Nanobody substitutions against a bacterial iron-sulfur cluster assembly accessory protein

The target is a bacterial iron-sulfur cluster assembly accessory protein.

Target sequence: MITLSPRAADQIRQMQRDNAATGQPLRVLVEDGGCSGHQYGMSFDDPRPDDTRMESEGVPIVVDPASLKHLDGTHIDFDDGLQGRGFEIKNPNAKNTCGCGKSFG

Starting nanobody, numbered sequentially along the chain: QLQLVETGGGLVKPGGSLRLSCVVSGFTSNSYIAAWVRQAPGKELEWVSSINSGGGSTYYEDSVKGRFTISTDNAKNTLYLQMSSLKPEDTAVYYCARQDLFDIGKWYWGQGTQVTVSS

Structure prediction before any mutation:
């Protein structure tokens, strides 16, 4: 469903500790973006009754029903090398790219 | 408007110090990664340092470890880079950059501030 690389999971756990969110699952969401694509986001949030729950690399993940249909097969990586430090996202079903340089929307 | 504005660059002699500031506006003070990135003349971009929101985990490129310190002041929406023991090879345009978790896969950039280390 949704997968995290080991590096992404490690970074997420660090950010959970840094932001006093230990014990909260990772919420993954999709909204309509500013360019002609979707905007992917993450937050630390308590589960809601309608959420789909899953786990990747030891990180509990929750997804609301509206976002779930856009997130199938999505992979989240973290680039901690010398060329950059940030989350990257891959969605195999992406059909458009925004002119802002993202591979999906 | 989402904006990052760098200040604090200038000319400094080797061994000197500078403190760069990056004032951030149009963002919330939620979960993010902030970074300093530099480009020396004729070179590619080099990621210098990063810091997680909440004043947490930091990263430093090997050539600046022990000399540079990244920090934030969330009350002022400002990212800092304290540079000491400056060397000529630190000469570059320094950019601040930010990735909010609410818009992953995207970095927002400032316009840059020039740092020149010369005798």
């Amino acid at each position: 469903m949704i997968t995290l690389s080991p590096r992404a999971a490690d970074q997420i756990r660090q950010m959970q500790r840094d932001n006093a969110a230990t014990g909260q699952p990772l919420r993954v969401l999709v909204e309509d973006g500013g360019c002609s694509g979707h905007q992917y986001g993450m937050s630390f949030d308590d589960p809601r009754p309608d959420d789909t729950r899953m786990e990747s690399e030891g990180v509990p993940i929750v997804v609301d029903p509206a976002s779930l249909k856009h997130l199938d097969g999505t992979h989240i990586d973290f680039d901690d090398g010398l060329q950059g430090r940030g989350f990257e996202i891959k969605n195999p079903n992406a059909k458009n790219t925004c002119g802002c340089g993202k591979s999906f929307g | 408007q989402l904006q990052l504005v760098e200040t604090g660059g200038g000319l400094v002699k080797p061994g000197g110090s500078l403190r760069l500031s990056c004032v951030v506006s149009g963002f919330t003070s939620n979960s993010y990664i902030a970074a300093w990135v530099r480009q020396a003349p004729g070179k590619e971009l080099e990621w210098v340092s990063s810091i997680n929101s909440g004043g947490g985990s930091t990263y430093y490129e090997d050539s600046v470890k022990g000399r540079f310190t990244i920090s934030t002041d969330n009350a002022k929406n400002t990212l800092y880079l304290q540079m000491s023991s400056l060397k000529p090879e630190d000469t570059a345009v320094y950019y601040c950059a930010r990735q909010d978790l609410f818009d992953i896969g995207k970095w927002y950039w400032g316009q840059g501030t020039q740092v020149t280390v010369s005798s």

None of these binders has been made or assayed, and all structures and binding effects are predictions.

The first mutant is Y32W/D103H. In the starting nanobody, Y32 in CDR1 grazes target M15, and D103 in CDR3 rests against target Q39. Predicted binding is weaker, so the start remains the parent sequence. Both new side chains keep the old partners, but binder F102 loses its backbone hydrogen bond to target Q39, and binder L101 leaves target F44. The larger rings may disturb their neighbors, though neither substitution is tested alone.

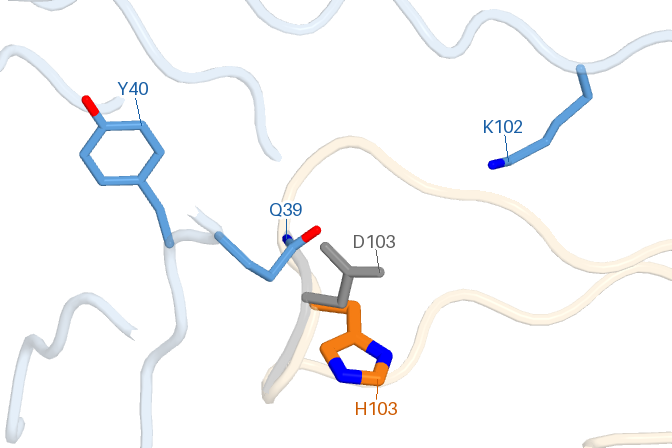
D103H beside target Q39, Y40 and K102, with the old side chain in gray, the new one in orange and target residues in blue. Dashes in these pictures mark polar contacts in a single prediction; only those that persist from model to model count as bonds in the text.

S53G/G55T changes CDR2, where S53 hydrogen bonds to target N19 and G55 has no lasting contact. Predicted binding is stronger, and this mutant becomes the parent sequence. G53 has no partner, and T55 only brushes target Q11, Q14 and D80, but the whole nanobody shifts. Binder S31 now meets target M15 and takes over the bond to N19, while binder I33 trades target M15 and F87 for D80. The gain probably owes more to this repositioning than to direct contacts of the new residues.

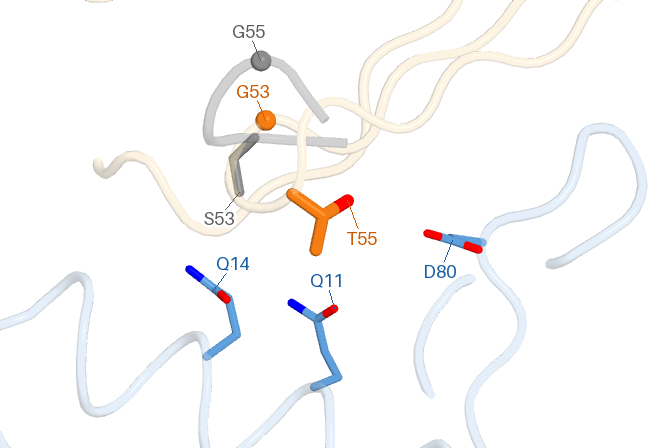
S53G/G55T near target Q11, Q14 and D80, with the old binder superimposed on the new pose.

In N52L/G54S, the replaced asparagine hydrogen bonds to target Q11 and D80, and the glycine lightly touches target Q14 and D18. The mutant is predicted to bind much more weakly and is dropped. L52 lies against target F78 and S54 bonds to target D18, while binder I33 loses its hold on target F78 and D80. A leucine side chain cannot form the hydrogen bonds of an amide, which may account for the loss.

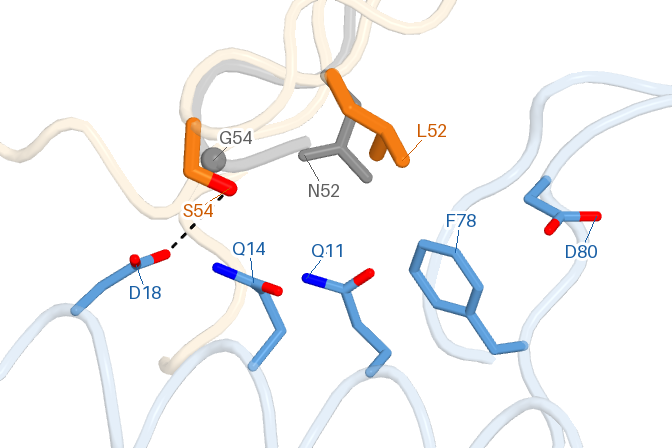
N52L/G54S with target Q11, Q14, D18, F78 and D80.

I33Y/G54Q enlarges binder I33, which sits against target F78 and D80, and G54, at the edge of target Q14 and D18. Predicted binding is much weaker, and the parent sequence stays. Y33 extends to target G84, R85 and G86, and Q54 hydrogen bonds to target Q11 and D18. However, binder S31 lets go of target M15 and N19, and binder F102 leaves target S43. The added bulk seems to win local contacts at the expense of the fit elsewhere.

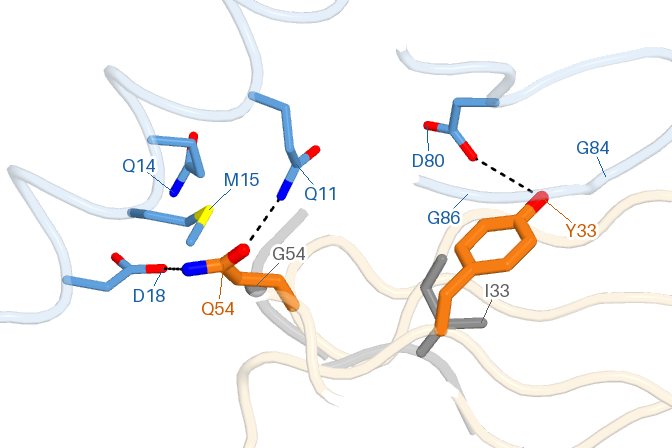
I33Y/G54Q among target Q11, Q14, M15, D18, D80, G84 and G86.

The next mutant is S50K/F102D. Binder S50 skims target D80, G81 and L82, while binder F102 lies against target M15, N19, M42, S43 and F44 and pairs its backbone with M42. The result is far weaker predicted binding, so neither substitution is kept. K50 bonds to the target backbone at G81, L82 and G84, but D102 hardly reaches target M15 and M42. The likely cost is putting a short, charged side chain on a largely nonpolar patch, although the lysine may contribute.

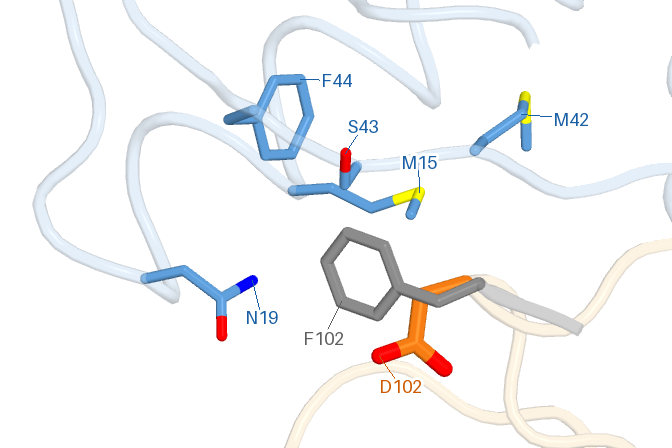
F102D with target M15, N19, M42, S43 and F44.

S31T/Y59F makes two conservative changes. Binder S31 touches target M15 and hydrogen bonds to N19, and binder Y59 lies along target D80, G81 and L82 while hydrogen bonding to D80. Predicted binding weakens, leaving the parent sequence in place. T31 keeps the serine's contacts and F59 keeps the ring packing, but the bond from position 59 to target D80 is gone. The missing tyrosine hydroxyl is the simplest explanation.

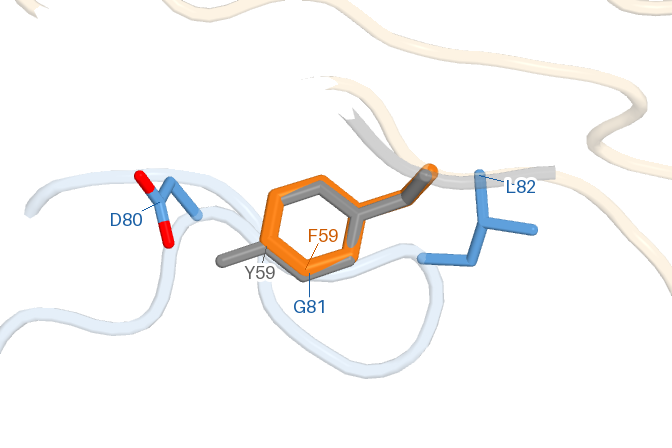
Y59F beside target D80, G81 and L82.

N30K/G53S alters two binder residues that have no persistent target contact, returning position 53 to serine. Binding is predicted to be stronger, and both substitutions enter the parent sequence. K30 just reaches target D18 and N19, while S53 does not recover its original bond to target N19. A positive charge near the acidic target D18 may help, but the contact is too faint to settle the cause.

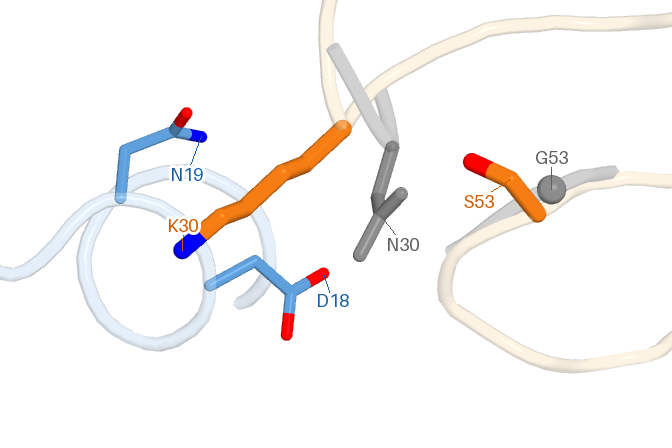
N30K/G53S with target D18 and N19.

Q99N/Y108E changes both ends of CDR3. Binder Q99 hydrogen bonds to the backbone of target R85, and binder Y108 has no regular partner. This mutant has stronger predicted binding and is carried forward as the parent sequence. The shorter N99 gives up the bond and only grazes target R85, and E108 stays off the target. The contacts do not explain the improvement.

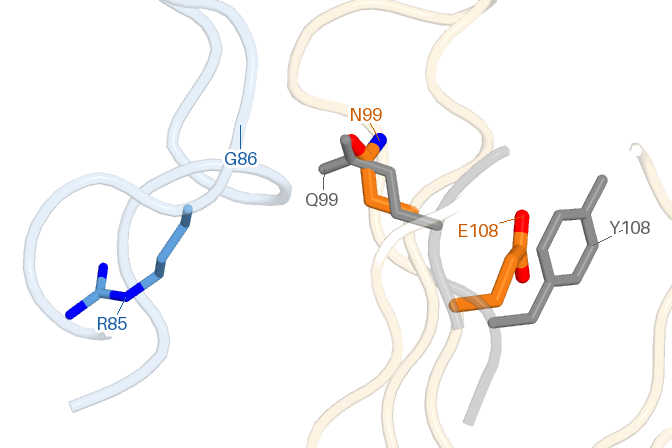
Q99N/Y108E with target R85 and G86.

S50D/L101H replaces a serine in light contact with target D80 and L82, and a leucine nestled among target M15, F78 and F87. Predicted binding is far weaker, and the pair is discarded. D50 forms a salt bridge with target R85, and H101 keeps the leucine's neighbors while bonding to target Q11. Meanwhile, binder I33 and N52 lose their contacts with target D80. A polar ring may be costly in this hydrophobic site, and the new aspartate may repel target D80.

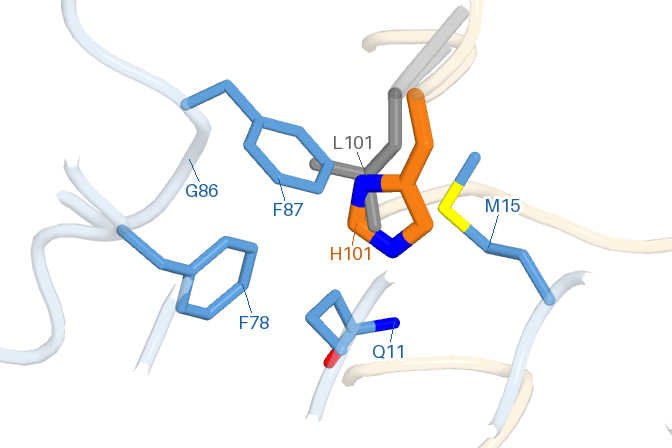
L101H among target Q11, M15, F78, G86 and F87.

G105R/K106S falls in CDR3, where G105 has no stable contact and K106 brushes target Q39. The prediction is weaker binding, so the parent sequence is unchanged. Neither new residue engages the target, and binder I104 loses its backbone hydrogen bond to target Q39. The effect looks indirect, perhaps because glycine allows a loop shape that positions I104.

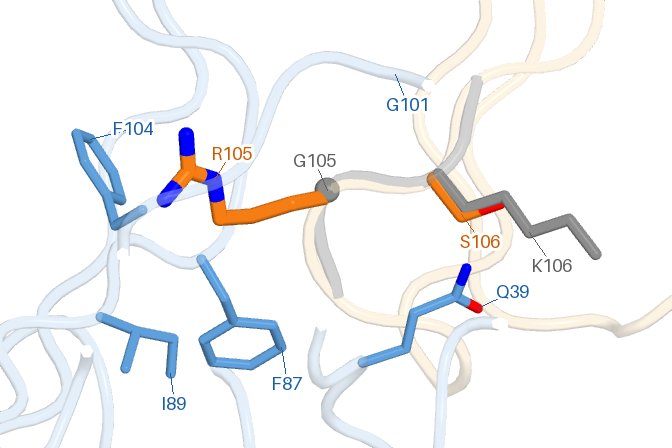
G105R/K106S with target Q39, F87, I89, G101 and F104.

G54A/I104L adds a methyl group near target Q14 and D18 and moves the branch point of binder I104. That isoleucine fits against target Y40, M42, F87 and I89, and its backbone bonds to target Q39 and Y40. Predicted binding becomes much weaker, and neither change is retained. A54 touches target Q14, and L104 keeps the hydrophobic partners but loses the backbone bonds. Isoleucine's shape may hold the loop against the target strand. Position 54 may also need glycine, since every mutant that replaces it fares badly.

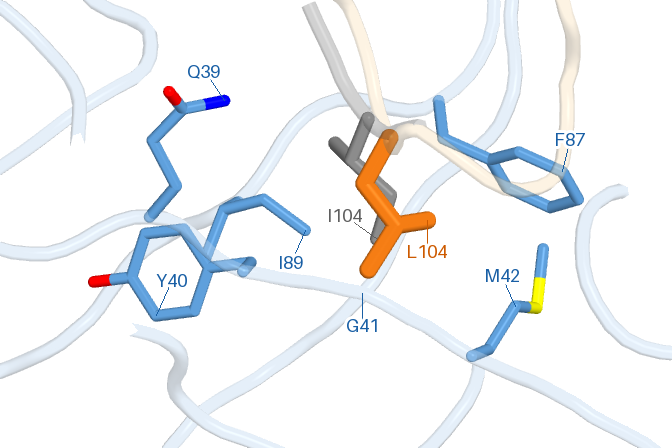
I104L against target Q39, Y40, G41, M42, F87 and I89.

S31H/T55Y puts rings in place of binder S31, which contacts target M15 and N19, and T55, which skims target Q11, Q14 and D80. Predicted binding is weaker than for the parent sequence, which is kept. H31 hydrogen bonds to target D18 instead of N19, and Y55 rests on target Q14 and bonds to the backbone of target D10. Binder F102 also loses touch with target N19, suggesting that the new bonds do not repay the disturbance around that residue.

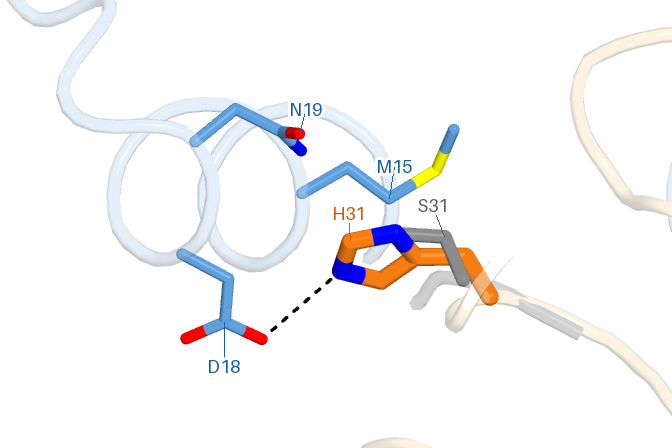
S31H beside target M15, D18 and N19.

S31H/L101I combines the same replacement of the serine beside target M15 and N19 with a change to the leucine on target M15, F78 and F87. Here predicted binding is much weaker, and the mutant is set aside. H31 behaves as before and I101 keeps the leucine's partners, but binder F102 and I104 lose their backbone bonds to target M42 and Q39, respectively. Branching close to the backbone at 101 may distort CDR3, although the previous mutant also differs at 55 and so is an imperfect comparison.

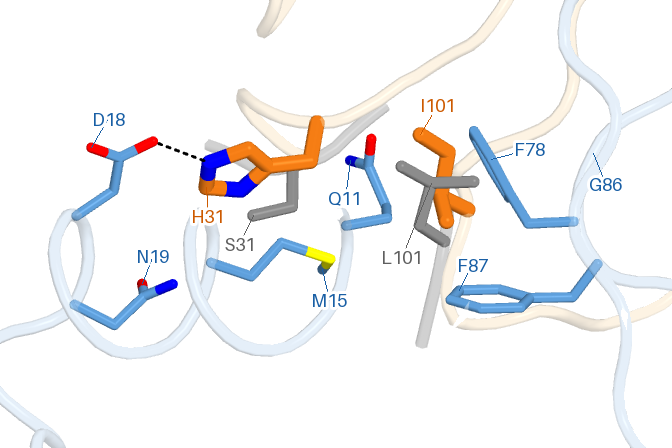
S31H/L101I with target Q11, M15, D18, N19, F78, G86 and F87.

Y59D/G105I replaces the binder tyrosine that bonds to target D80 and covers D80 to L82, along with the CDR3 glycine that has no partner. Weaker predicted binding leaves the parent sequence as it is. D59 loses target D80 but bonds to the backbone of L82, and I105 reaches target K102. Binder I104 loses its backbone bonds to target Q39 and Y40. This echoes the mutant containing G105R and supports a structural role for the glycine, though losing the tyrosine probably matters too.

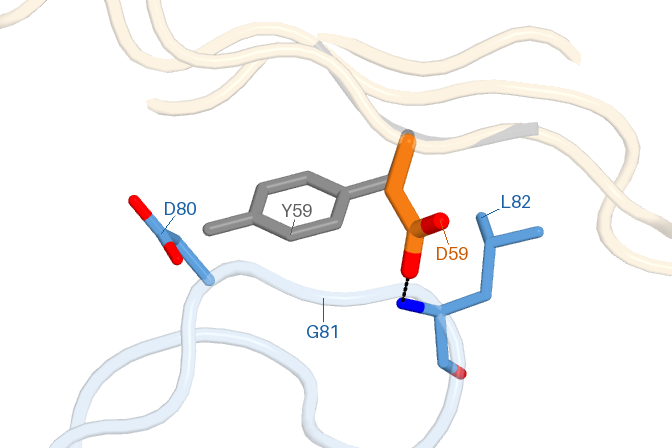
Y59D beside target D80, G81 and L82.

T55H/G56N changes binder T55, in passing contact with target Q11, Q14 and D80, and G56, which has no consistent contact. Predicted binding is about the same, and the parent sequence is retained. H55 settles against target Q14, N56 finds no partner, and binder L101 loses contact with target F78. This part of CDR2 appears fairly tolerant, probably because it lies at the rim of the interface.

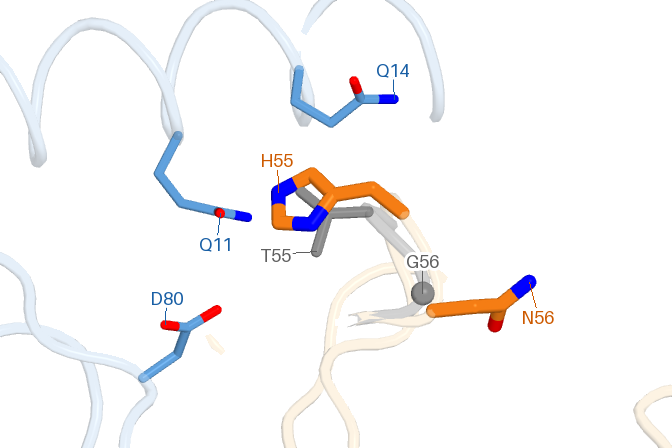
T55H/G56N near target Q11, Q14 and D80.

S50A/F102S trims binder S50, which grazes target D80 and L82, and F102, which covers target M15, N19 and M42 to F44. The mutant is predicted to bind far more weakly and is not adopted. A50 still brushes target L82. S102 preserves the backbone bond to target M42 but none of the ring's packing, and binder I104 loses its backbone bonds. Together with the mutant containing F102D, this suggests that the ring anchors CDR3, with the caveat that both mutants also change S50.

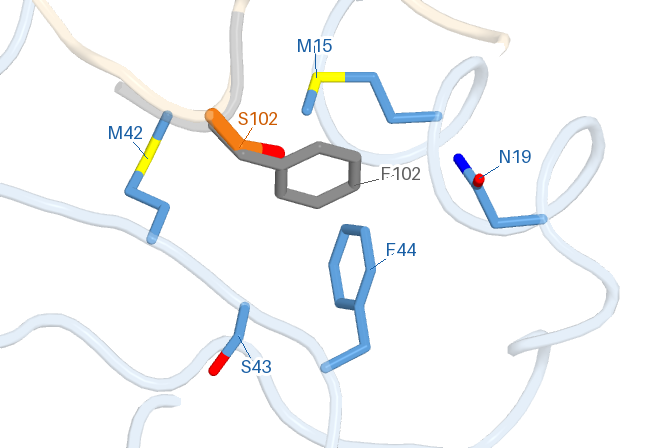
F102S with target M15, N19, M42, S43 and F44.

The best design overall is N30K/G55T/Q99N/Y108E, with position 53 back at its original serine. Its predicted binding is much stronger than that of the start, and its interface is modelled with confidence.

Final sequence: QLQLVETGGGLVKPGGSLRLSCVVSGFTSKSYIAAWVRQAPGKELEWVSSINSGTGSTYYEDSVKGRFTISTDNAKNTLYLQMSSLKPEDTAVYYCARNDLFDIGKWEWGQGTQVTVSS

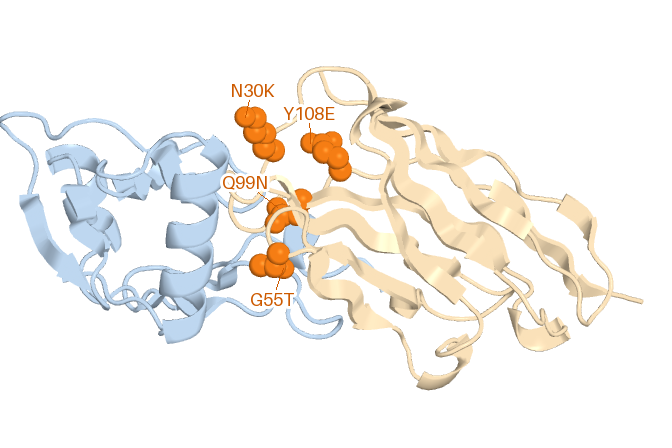
The final complex, with the target in pale blue, the binder in pale orange and side chains that differ from the start as orange spheres.

Against this target, the predictions favor a hydrophobic CDR3 whose backbone pairs with the target strand from Q39 to M42. That means leucine at binder 101 against target M15, F78 and F87, phenylalanine at 102 over target M15, M42 and F44, and isoleucine at 104 against target Y40, M42, F87 and I89. Around this core, they favor a small serine at binder 31 bonding to target N19, isoleucine at 33 on target F78 and D80, asparagine at 52 bonding to target Q11 and D80, and tyrosine at 59 offering its hydroxyl to target D80.

The predicted gains come from paired substitutions outside this core, and their individual contributions are unresolved. The predictions argue against polar residues at binder 101 or 102, swapping leucine and isoleucine at 101 or 104, extra bulk at 31 or 33, and replacing the glycines at 54 or 105. New hydrogen bonds or a salt bridge do not appear to compensate when the existing packing and backbone pairing are disturbed.